Scientist: The target is a DUF6984 domain-containing protein from Acinetobacter vivianii: MKRLLKSGEKDFIFSMLDKINRKDYLSKIFDLVYVNEANDGGMGGLTFFIENNSDFDRSFGEVLVSVEFYDFDKIKVIATLNLDNKNQLYELDIFKVDFSPLSHPLDNSYRIERILD

The starting design is an 87-residue minibinder: MSLEERLRRIFRRLHRFHADGYADYSAEEMLDAIRRNPDGFVDFIVSRMSDEDLEEFVEEFATDELVDLIVERLREGGRSAAAVGRR

Co-folded model of the target and the binder:
Amino acid sequence: MKRLLKSGEKDFIFSMLDKINRKDYLSKIFDLVYVNEANDGGMGGLTFFIENNSDFDRSFGEVLVSVEFYDFDKIKVIATLNLDNKNQLYELDIFKVDFSPLSHPLDNSYRIERILD
Amino acid sequence: MSLEERLRRIFRRLHRFHADGYADYSAEEMLDAIRRNPDGFVDFIVSRMSDEDLEEFVEEFATDELVDLIVERLREGGRSAAAVGRR
């Protein structure tokens, strides 16, 4: 179901972009950013609707940044921010390596441990 | 093909998924995670694989228990299970 991006999610995405010095993508994210939650078993993945009036065929373009952090149950989580074919934010992929749900909403209580190549 | 070999094929087919997520994990650790959370594993692959990829995966993967979970998740998501259902 389409919903607004939560402030915690926005903060975490800002932290990811900051790690690669690409906060210029923040100027492309308006205050009213809509998302769909991924059907990923509660891991917290998102797909972005950057512009409400866009009627175009969006497809995966490239990976912008991947980061590693640990959930409160100490299980490794990989967050990957992807761009579409028009170089706009497309999806946030969340992979918790034991396939269990993320134990807390995504926000800056999670510390990014490192950038992944 | 073993479960390990099929899991590695999944990662090769999920090009948007960063392979480094498992760089520090052995095959045994990955299999243990799947054993502990088969429902989560099925949610992971169903969310990332097309019907064609799932059909190929199912044909190569022998356990009826995983196939049953995959069929259940496809139906819950409103996707046809016809391509993957042998039951």

How does it sit?

Colleague: Mainly with helices 2 to 4 against the target's strands and loops. Binder F17, Y22 and F44 meet target F95, while binder A33, I34, F41 and F44 surround target F99. Every structure and binding verdict here comes from computation, with nothing measured.

Scientist: Binder F44, in helix 4, touches target F95 and F99. Would you expect F44V to help engagement?

Colleague: No, predicted engagement seems about unchanged. The pose shifts: V44 meets target D40, and binder F11 and L14 reach F99, perhaps compensating for the lost ring. We keep the starting design.

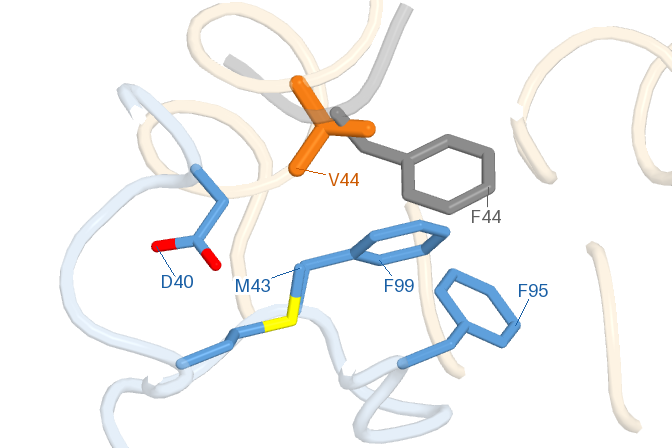
F44V near target D40, M43, F95 and F99, with the old side chain gray, the new orange and target residues blue. Throughout, dashed lines are the polar contacts of just the one model drawn; the text goes by what most predictions agree on, which may be fewer bonds.

Scientist: Binder F17 rests on target F95, and loop residue N37 hydrogen-bonds to target D98's backbone. Describe the predicted consequence of F17Q+N37E.

Colleague: Decline. The design has no reliable placement, and the swaps' effects can't be separated.

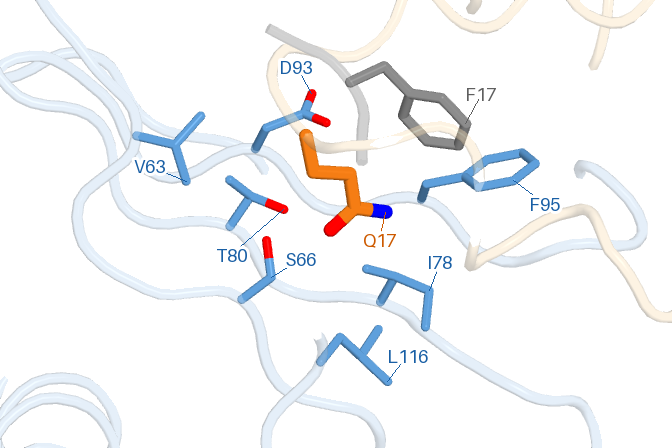
F17Q laid onto the earlier pose, near target T80, D93 and F95.

Scientist: Binder A33 and F41 touch target F99; R48 salt-bridges target D93 and hydrogen-bonds to I94's backbone. Determine whether predicted binding rises after A33E+F41L+R48Y.

Colleague: No, it falls steeply, leaving the pose uncertain. Disturbing F99's greasy surroundings or removing the charge pair could each contribute.

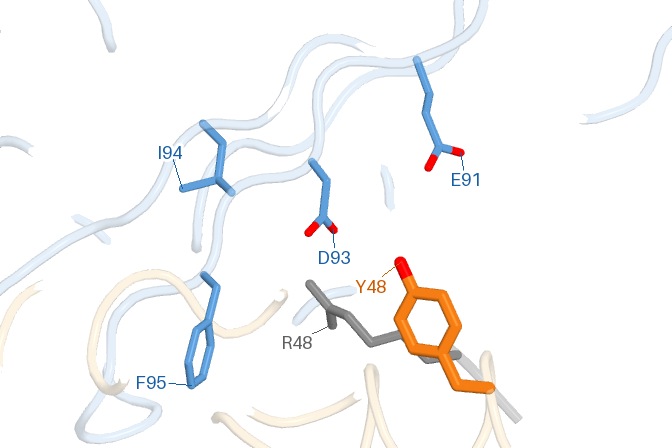
R48Y laid onto the earlier pose, near target E91, D93, I94 and F95.

Scientist: In binder helix 4, G40 grazes target F99 and F41 lies against it. True or false: G40R+F41P would cost binding.

Colleague: True, much predicted binding is lost, with no dependable pose. Proline may disrupt the helix, and arginine may crowd the site.

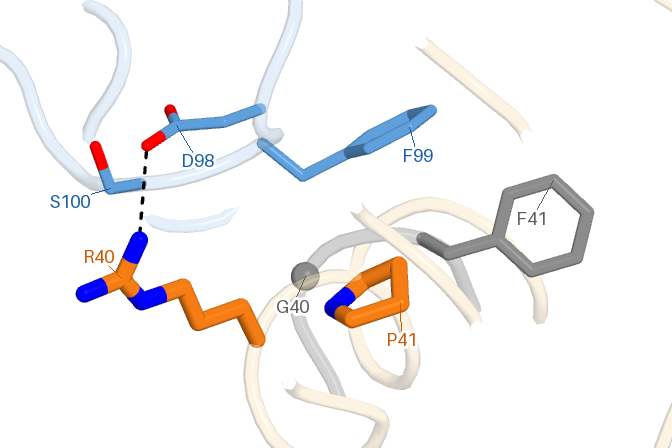
G40R+F41P near target D98, F99 and S100.

Scientist: Binder I34, in helix 3, contacts target F99. Would you expect I34L to help?

Colleague: No, it should hinder engagement, and the placement becomes unclear. Leucine is similarly greasy but branches differently, so shape probably matters here.

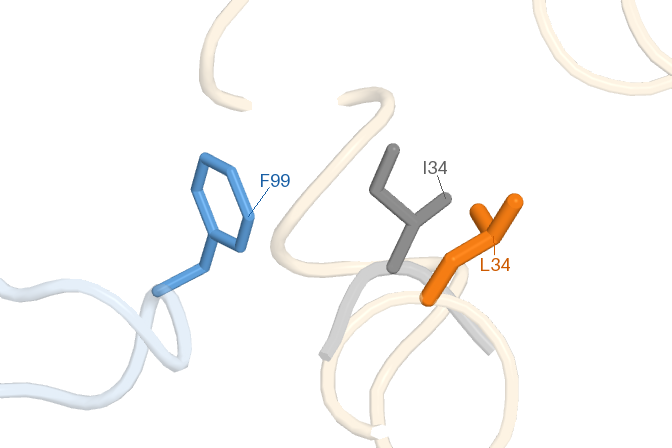
I34L beside target F99.

Scientist: Binder H18 touches target S66, L116 and D117, hydrogen-bonding to D117's backbone. F44 meets F95 and F99, and R73 has no lasting target contact. A verdict on the prediction on H18I+F44Y+R73K?

Colleague: Improvement. This becomes the running best. I18 settles on F95, while Y44 keeps both aromatic partners, adds target M43 and hydrogen-bonds to D93. Binder H15 also bonds to D93, F17 moves from F95 to target V63 and S66, and K73 stays clear. Greasy cover for F95 and polar partners for D93 plausibly help, though no swap earns sole credit.

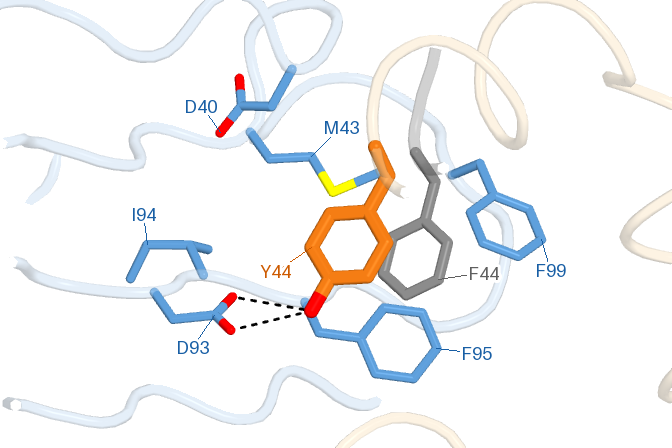
F44Y near target M43, D93, F95 and F99.

Scientist: Binder Y22, in helix 2, now touches target F95, V97 and F99 and hydrogen-bonds to V97's backbone. Does predicted binding rise after Y22L?

Colleague: No, it stays about flat, so Y22 remains. Leucine still covers F95 and V97, suggesting the ring and its hydrogen bond are dispensable.

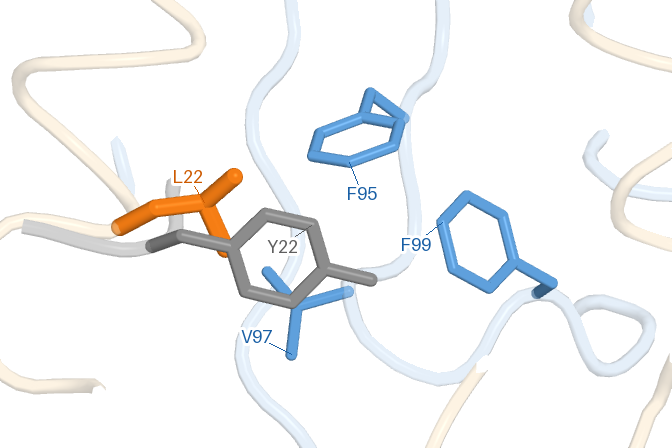
Y22L beside target F95, V97 and F99.

Scientist: Binder R16 brushes target V63 and D117, F41 touches F99, and Y44 bonds to D93 amid M43, F95 and F99. True or false: R16A+F41Y+Y44F would cost binding.

Colleague: True, the predicted loss is large, and no trustworthy pose emerges. Losing the hydroxyl at 44 or adding one at 41 might hurt, but neither is isolated.

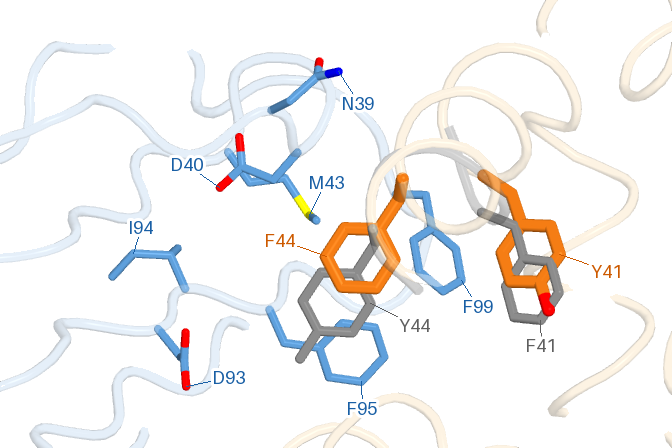
Y44F+F41Y near target M43, D93, F95 and F99.

Scientist: Binder I18 contacts target F95, and F41 contacts F99. Would you expect I18W+F41W to help?

Colleague: No, it should hinder engagement. Both tryptophans keep those partners, but binder N37 loses its hydrogen bond to F99's backbone, and R48 its packing against D93. The added bulk may displace neighbours.

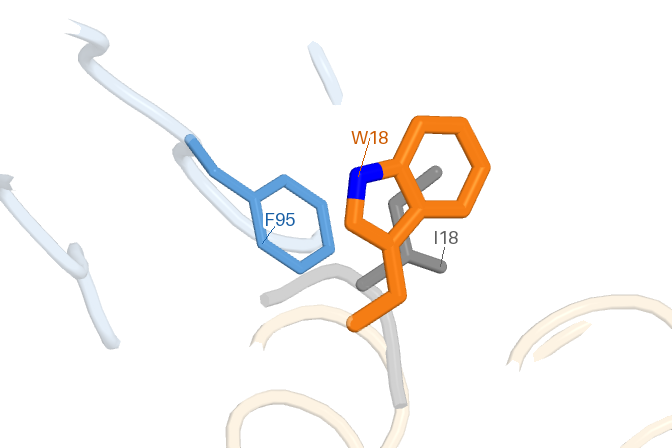
I18W beside target F95.

Scientist: Binder A33, in helix 3, lightly touches target V97 and F99. What is predicted for A33E?

Colleague: Decline. It is severe, and the pose is unresolved. A larger, charged side chain probably fits badly beside these hydrophobic residues.

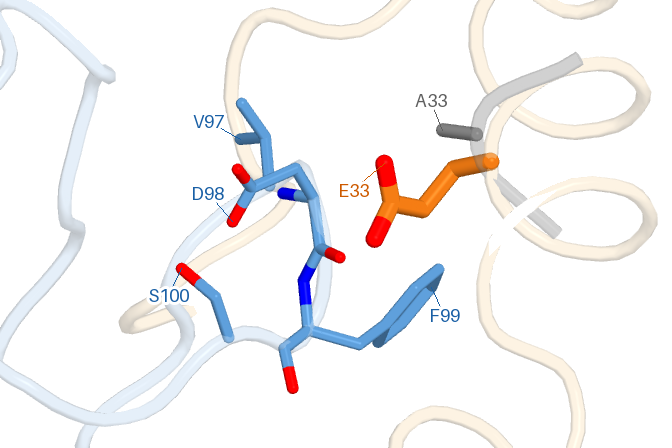
A33E laid onto the earlier pose, near target V97, D98, F99 and S100.

Scientist: Binder N37 hydrogen-bonds to target F99's backbone in the running best. Determine whether predicted binding rises after N37E.

Colleague: Yes, it rises, and E37 carries forward. It trades the hydrogen bond for packing against F99, perhaps using its longer carbon stem. Its earlier setback came alongside F17Q, in a different background.

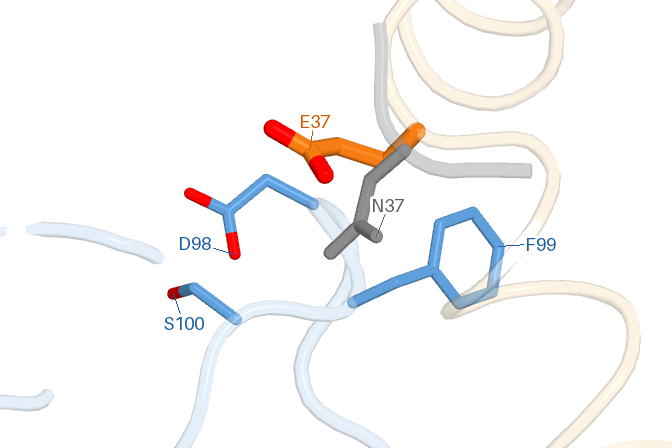
N37E near target D98, F99 and S100.

Scientist: Binder H15, in a loop, hydrogen-bonds to target D93. True or false: H15Q would cost binding.

Colleague: True, predicted binding drops sharply. Glutamine can donate hydrogen bonds, yet holds no steady contact here. Histidine's rigid ring probably positions its donor better.

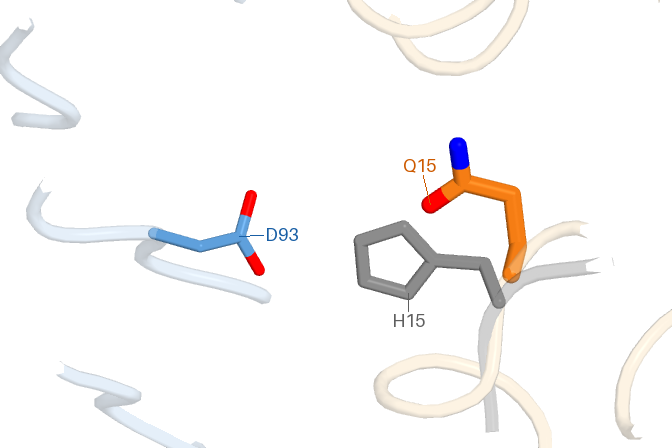
H15Q beside target D93.

Scientist: Binder Y25 skims target K76 and V97, while Y44 sits against M43 and F95 and bonds to D93. Would you expect Y25V+Y44R to help?

Colleague: No, it should greatly hinder engagement, and no firm placement appears. Arginine could pair with D93 but may suit the greasy neighbours poorly; shrinking Y25 could also matter.

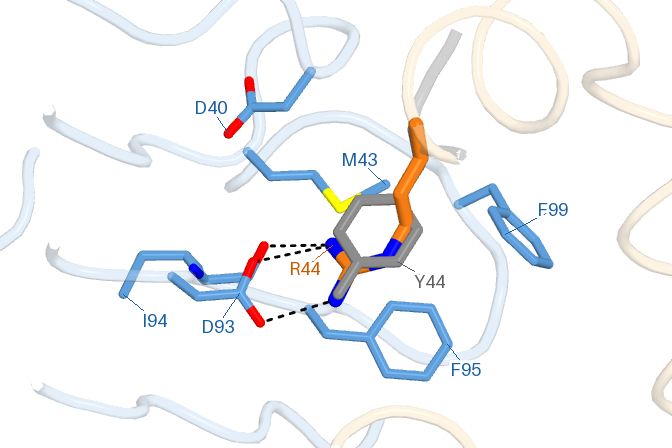
Y44R near target M43, D93, F95 and F99.

Scientist: Binder A33 just reaches target V97, D98 and F99. Describe the predicted consequence of A33Y.

Colleague: Decline. It is large, with the pose in doubt. Since glutamate also fares badly here, limited room is the likeliest explanation.

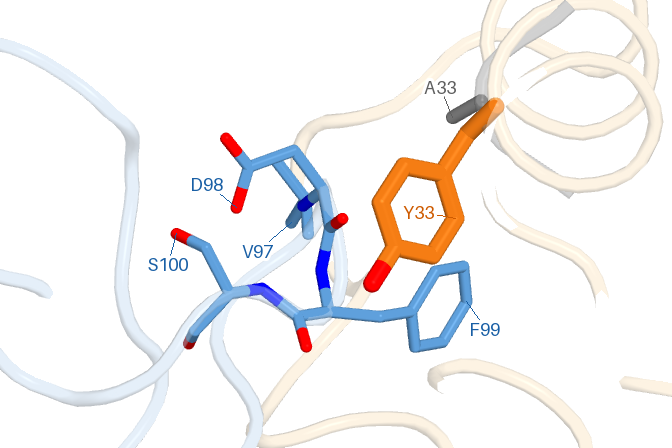
A33Y laid onto the earlier pose, near target V97, D98, F99 and S100.

Scientist: Binder F17 lies on target V63, S66, I78 and T80. Y22 touches F95 and V97, bonding to V97's backbone. Does predicted binding rise after F17Q+Y22M?

Colleague: Yes, it rises, and both swaps join the running best. Q17 only brushes T80, D93 and F95, while M22 spans F95, V97 and F99, and binder A33 closes against F99. Flexible methionine may fill this patch better, though the swaps share the result.

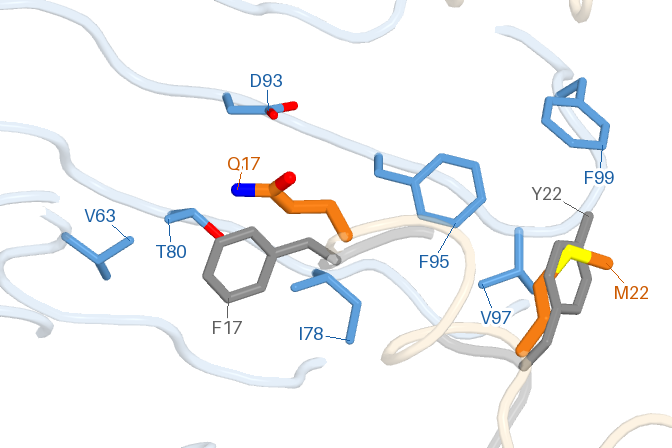
F17Q+Y22M near target T80, D93, F95, V97 and F99.

Scientist: Binder I18 touches target F95, M22 covers F95, V97 and F99, and E37 leans on F99. True or false: I18M+M22L+E37L would cost binding.

Colleague: True, the predicted cost is heavy. M18 and L37 keep their partners, but L22 only grazes F95 and V97. The pose shifts, and packing is lost between binder I34 and F99, D43 and target G41, and Y44 and D93. Leucine was tolerated at 22 earlier, so it can't simply take the blame.

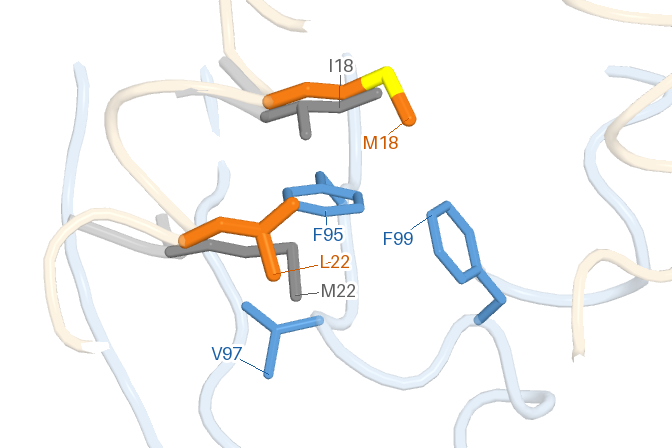
M22L+I18M near target F95, V97 and F99.

Scientist: Which design comes out best overall?

Colleague: The one carrying F17Q+H18I+Y22M+N37E+F44Y+R73K, predicted to bind far better than the start, with a confidently modelled interface: MSLEERLRRIFRRLHRQIADGMADYSAEEMLDAIRREPDGFVDYIVSRMSDEDLEEFVEEFATDELVDLIVEKLREGGRSAAAVGRR

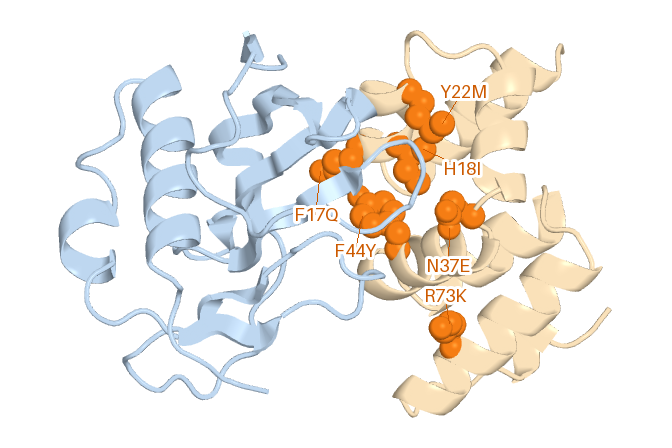
The final complex, with the target pale blue, the binder pale orange and side chains differing from the start as orange spheres.

Scientist: So what does this target want from a binder?

Colleague: The predictions favor close hydrophobic cover for target F95, V97 and F99. That means binder I18 on F95, flexible M22 across the patch, and small A33, branched I34, aromatic F41 and E37 around F99, with Y25 on V97.

They also favor polar partners for target D93: histidine at binder 15, tyrosine at 44 and arginine at 48, which pairs with target E91 too. Binder D24 and G21's backbone hold target K76.

Single swaps argue against enlarging A33, putting leucine at 34 or replacing H15 with glutamine. Every design altering F41 also fares worse in the predictions, though always with other swaps, so keeping it is the cautious choice.